# Reshaping a minibinder for a fungal GSKIP domain protein

A phenylalanine on one of the target's helices sits at the heart of this binding site, surrounded by side chains from the binder. The target is a GSKIP domain-containing protein from Sparassis crispa, and the starting design is a 94-residue minibinder.

Target sequence: MASDPPDGEFLPFVYSELTNALREQEAFGIKNAAITHFSSFEAVAHVVLLEGRTVVVSLTSRGYTLGVEPERDDPDAAEPFGTTFESIEALLQCVSPMYLAARQAALSSKLGLLS

Starting binder: SREEKRREMRWLRRFYRRFEEWVMERFEANPGNPEVARKLYQSVNSFYDLDLRKNKYVSRRLLREFRRASREVKKNPTREGIEELLDEIWRILQ

That phenylalanine is Phe13, and the binder's first helix meets it with Phe15, Arg18, Phe19 and Trp22. The second helix reaches the target's loops at Phe10, Phe41 and Ser61.

Each round tries a substitution on the best design so far, called the baseline. All structures and outcomes here come from computed models of the complex, not from measurements.

## Round 1: F19M

The F19M variant's predicted engagement with the target fades sharply. In the baseline, Phe19 on the binder's first helix rests against the target's Phe13. With methionine there, the binder cannot be placed reliably, so there are no new contacts to compare. A flexible chain may be a poor stand-in for a flat, rigid ring. Phe19 stays.

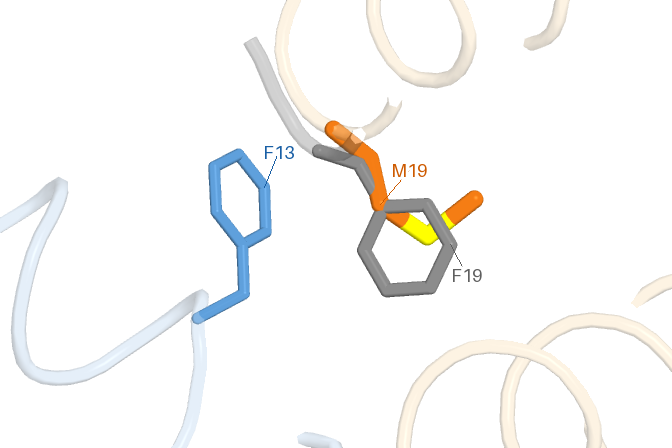
F19M beside the target's Phe13, with the old side chain in gray, the new one in orange and the target residue in blue. These views use one predicted model apiece and draw its polar contacts as dashes; only those that persist from model to model count as bonds in the text.

## Round 2: F19L

In the F19L variant, the modelled interaction with the target is greatly weakened. Again, no trustworthy arrangement of the complex emerges. Leucine is hydrophobic but not aromatic, which suggests that greasiness alone is not enough next to the target's Phe13. The baseline is unchanged.

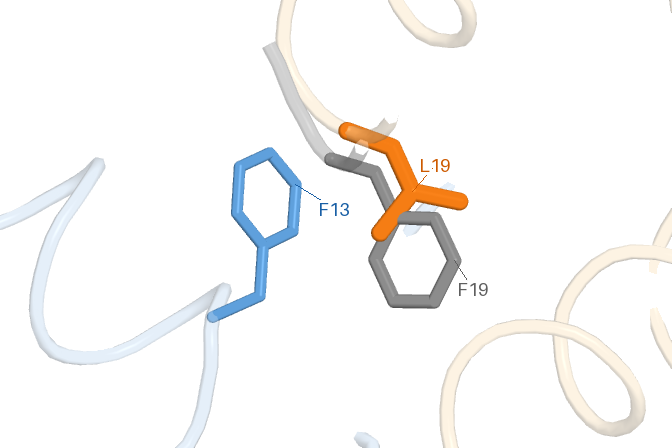
F19L, shown with the target's Phe13.

## Round 3: F19Y

Against the baseline, the F19Y variant wins on predicted affinity. Tyrosine keeps an aromatic ring against the target's Phe13 and adds a hydroxyl, though no hydrogen bond to the target appears for it. Elsewhere, the binder's Lys39 gains a salt bridge to the target's Glu9, so the benefit may be partly indirect. F19Y is carried forward.

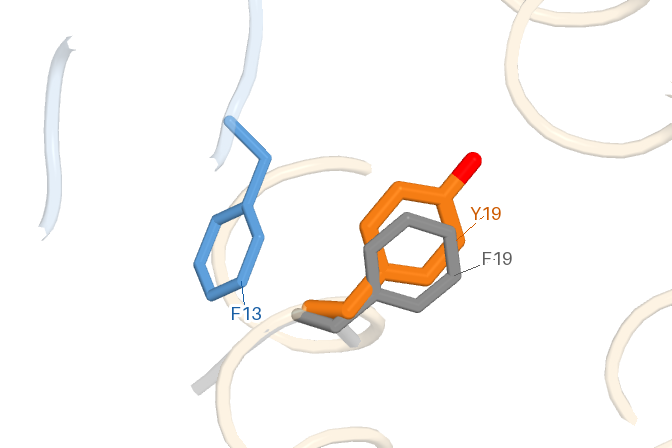
F19Y next to the target's Phe13.

## Round 4: K39Q

The K39Q variant's engagement with the target is expected to fade. Lys39, on the binder's second helix, lies against the target's Phe10, hydrogen-bonds to the backbone of Gly8 and pairs with Glu9. Glutamine keeps only the Phe10 contact, probably because a shorter, neutral side chain cannot do the work of lysine's charged tip. Lys39 stays.

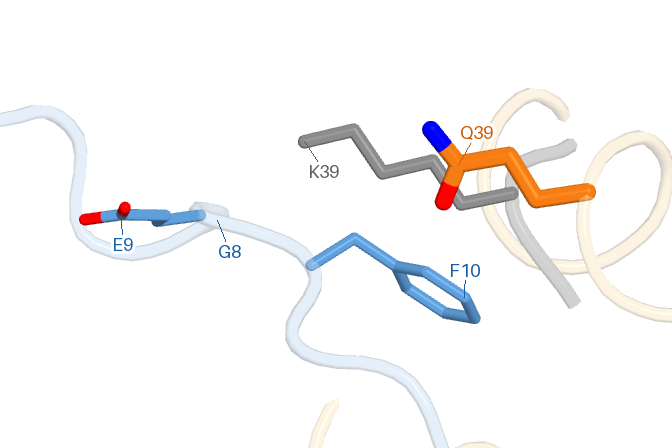
K39Q with the target's Gly8, Glu9 and Phe10.

## Round 5: R14V

In the R14V variant, the computed interaction is weakened. Arg14, on the binder's first helix, only grazes the target's Glu86, and valine makes no consistent contact at all. So small a change in contacts explains little. Losing a positive charge near the glutamate could matter, as could valine's lower preference for helices. The substitution is dropped.

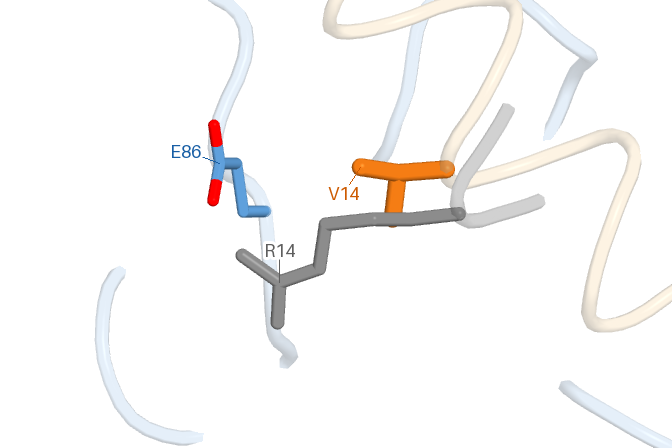
R14V and the target's Glu86.

## Round 6: R26N

Against the baseline, the R26N variant loses on predicted affinity. Arg26, on the binder's first helix, leans on the target's Phe10, which the shorter asparagine hardly reaches. The binder's Arg14 gains a salt bridge to the target's Glu86, but this apparently does not make up for the lost cover over the ring. Arg26 stays.

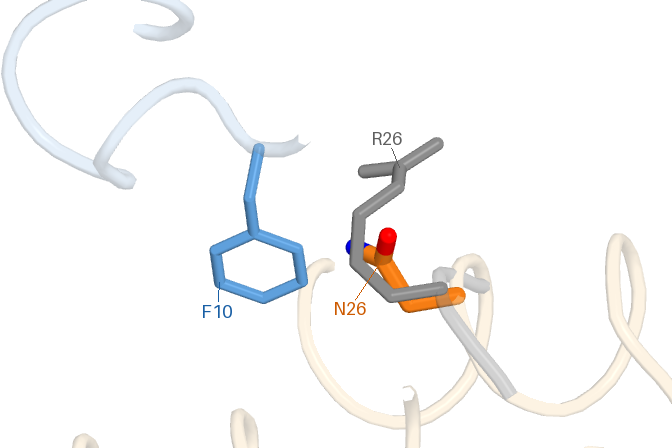
R26N beside the target's Phe10.

## Round 7: S46D

The S46D variant's engagement with the target is predicted to intensify. Ser46, on the binder's second helix, has no lasting contact across the interface. Aspartate settles against the target's Ser40 and hydrogen-bonds to it, plausibly because a carboxylate reaches farther and is a strong acceptor. The binder's Asp51 also gains a salt bridge to the target's Arg62. The baseline becomes F19Y+S46D.

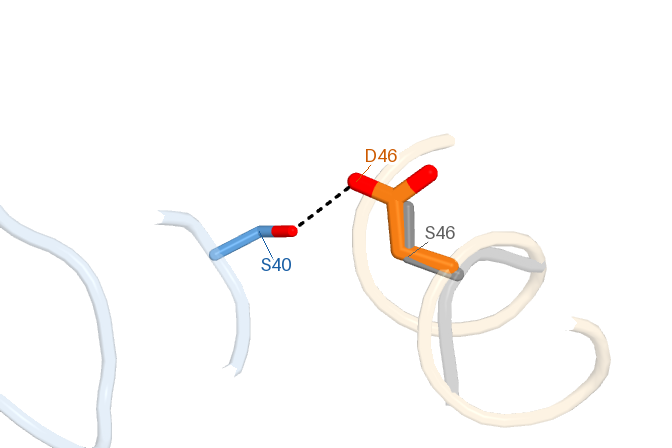
S46D with the target's Ser40.

## Round 8: K39N

In the K39N variant, the modelled interaction is weakened. Asparagine still touches the target's Phe10 but gives up lysine's hydrogen bond to the Gly8 backbone. The binder's Val36 also loses touch with the target's Gly8 and Phe10, and its Asp51 no longer pairs with the target's Arg62. As with glutamine, a neutral amide seems to lack the reach or charge this spot favors. Lys39 is retained.

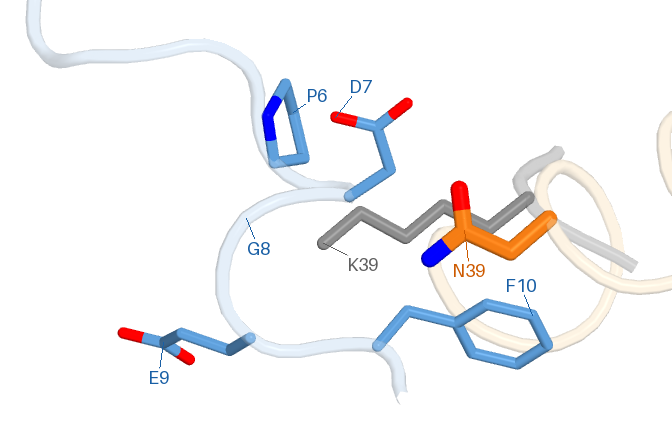
K39N alongside the target's Pro6, Asp7, Gly8, Glu9 and Phe10.

## Round 9: D51H

Against the baseline, the D51H variant loses heavily on predicted affinity. Asp51, on the binder's second helix, hydrogen-bonds to the target's Ser61 and forms a salt bridge with Arg62. Histidine keeps the Ser61 bond and presses against that residue, but the salt bridge goes, as does the bond from the binder's Asp46 to the target's Ser40. The bulky, polar ring may fit awkwardly and disturb contacts along the helix. The baseline stands.

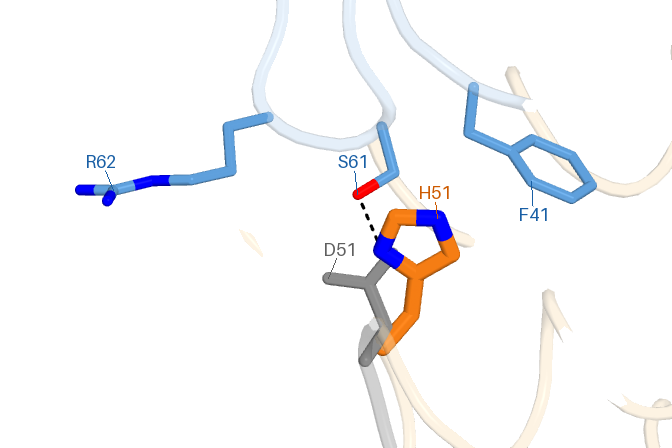
D51H among the target's Phe41, Ser61 and Arg62.

## Round 10: D46A

The D46A variant's computed engagement with the target fades steeply. Where the binder's Asp46 sits against the target's Ser40 and hydrogen-bonds to it, alanine merely brushes Ser40 and Phe41. A methyl group cannot accept a hydrogen bond, so the result supports the idea that aspartate's reach and polarity both count. Asp46 stays.

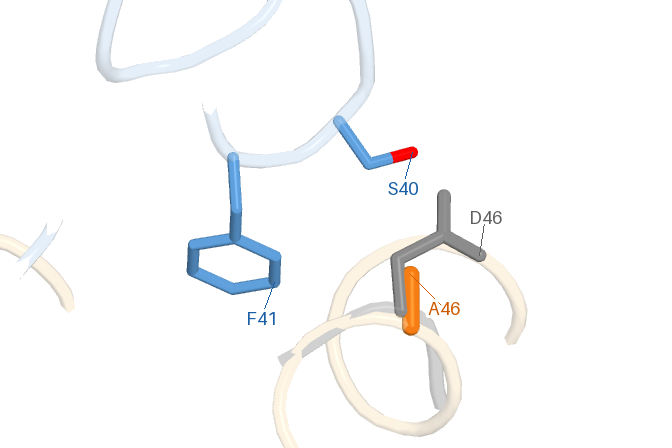
D46A near the target's Ser40 and Phe41, with the old binder laid onto the new pose.

## Round 11: W11A

In the W11A variant, the predicted interaction is roughly preserved. Trp11, on the binder's first helix, touches the target's Arg62 in the baseline, and alanine does too. The large indole ring seems to add little here, a reminder that size is a poor guide to importance. With no clear gain, the baseline keeps Trp11.

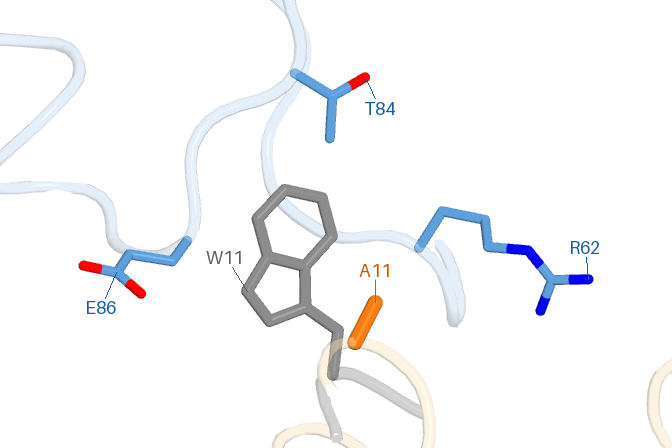
W11A with the target's Arg62, Thr84 and Glu86.

## Round 12: Y19I

Against the baseline, the Y19I variant loses by a wide margin on predicted affinity. Isoleucine still meets the target's Phe13, yet the binder's Val36 loses the target's Gly8 and Phe10. The binder's Asp51 also trades its salt bridge with the target's Arg62 for closer contact with Ser61. Together with methionine and leucine, this suggests that an aromatic ring at position 19 helps seat the whole binder. Tyr19 stays.

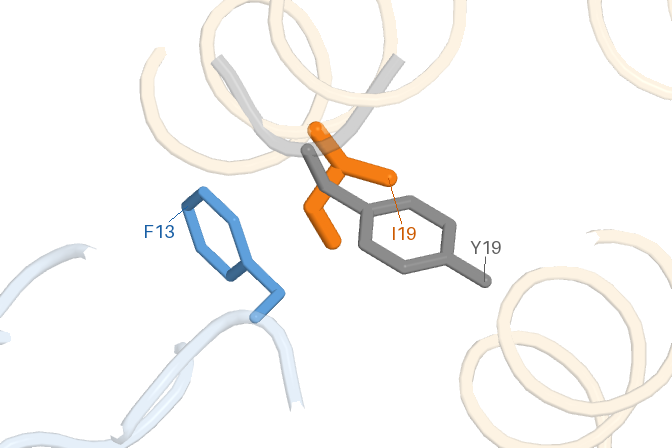
Y19I beside the target's Phe13.

## Round 13: D46Q

The D46Q variant's engagement with the target is expected to fade. Glutamine preserves the hydrogen bond to the target's Ser40 but no longer nestles against it. The target's Arg62 also switches salt-bridge partners, from the binder's Asp51 to its Glu8. A hydrogen bond alone appears insufficient, and aspartate's compact shape or charge may supply the rest. Asp46 is retained.

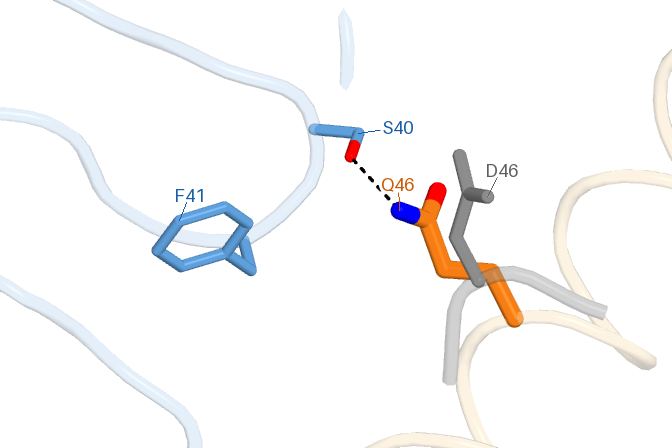
D46Q with the target's Ser40 and Phe41.

## Round 14: Y19F

In the Y19F variant, which restores the original residue, the modelled interaction is weakened. Both rings lie against the target's Phe13. Without the hydroxyl, however, the binder's Val36 parts from the target's Gly8 and Phe10, and its Asp51 loses the salt bridge to the target's Arg62. This agrees with round 3, though the local contacts do not reveal why the hydroxyl helps. Tyr19 remains.

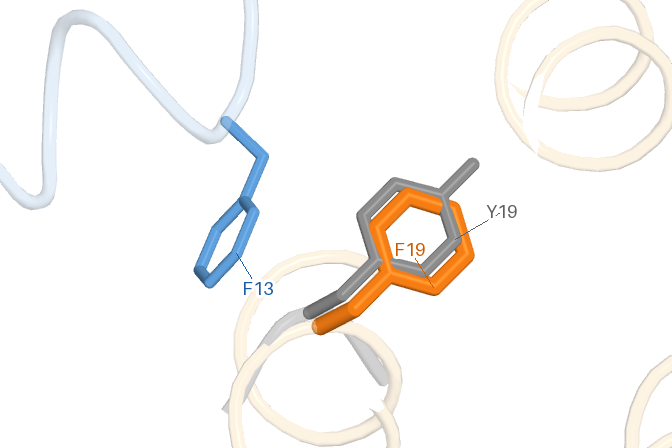
Y19F next to the target's Phe13.

## Round 15: F15Q

Against the baseline, the F15Q variant loses badly on predicted affinity. Phe15, on the binder's first helix, spans the target's helical Phe13 and Val14 and its loop residues Thr60 and Ser61. With glutamine, the modelling finds no dependable bound arrangement. A flexible, polar amide probably cannot fill the space between helix and loop as the hydrophobic ring does. Phe15 stays.

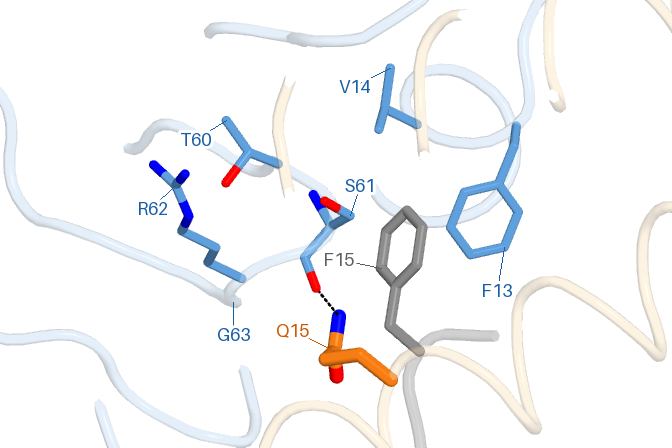
F15Q among the target's Phe13, Val14, Thr60, Ser61, Arg62 and Gly63.

## Round 16: D51I

The D51I variant's predicted engagement with the target intensifies. Isoleucine gives up aspartate's hydrogen bond to the target's Ser61 and its salt bridge with Arg62, and instead tucks against Phe41 and Ser61. Elsewhere, the binder's Leu50 loses the target's Phe41, and its Val36 loses the target's Gly8. Nonpolar contact with Phe41, which histidine did not make, seems to outweigh these losses. D51I is carried forward.

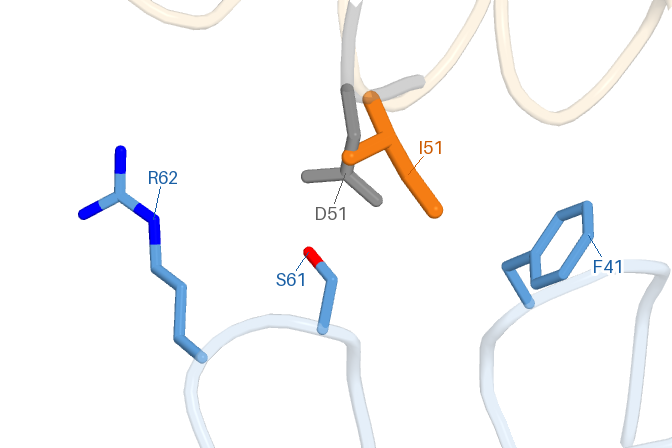
D51I with the target's Phe41, Ser61 and Arg62.

## The final design: F19Y+S46D+D51I

The best design overall is F19Y+S46D+D51I. Its interface is modelled with confidence, and it is predicted to bind far better than the starting design.

Final binder: SREEKRREMRWLRRFYRRYEEWVMERFEANPGNPEVARKLYQSVNDFYDLILRKNKYVSRRLLREFRRASREVKKNPTREGIEELLDEIWRILQ

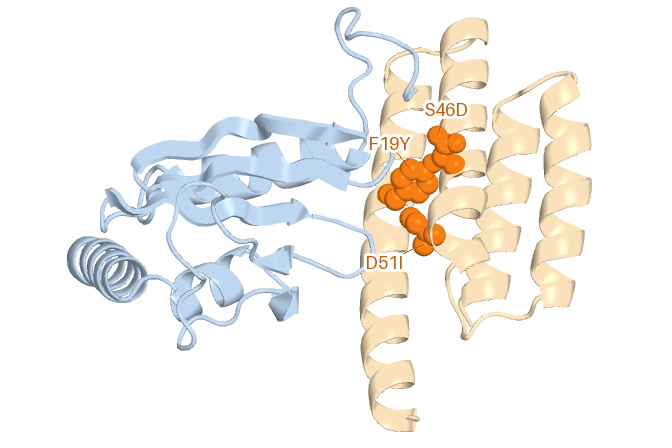
The whole final complex, with the target in pale blue, the binder in pale orange and the side chains changed by F19Y+S46D+D51I as orange spheres.

## What this target wants from a binder

Around the target's Phe13, the predictions favor aromatic rings on the binder's first helix: phenylalanine at position 15 and tyrosine, ahead of phenylalanine, at 19. In the final model, both also reach the target's Phe41. Glutamine at 15 and methionine, leucine or isoleucine at 19 are very costly.

Near the target's Ser40 and Phe41, the models favor a short hydrogen-bond acceptor at binder position 46, where aspartate beats serine, glutamine and alanine. At position 51 they favor a branched, nonpolar isoleucine, even at the price of a salt bridge, and strongly disfavor histidine.

Beside the target's Phe10, the predictions favor the binder's long, positively charged Arg26 and Lys39 over shorter, neutral amides. They also prefer arginine to valine at binder position 14, which pairs with the target's Glu86 in the final model. The binder's Trp11 looks more negotiable, since alanine is predicted to serve about as well.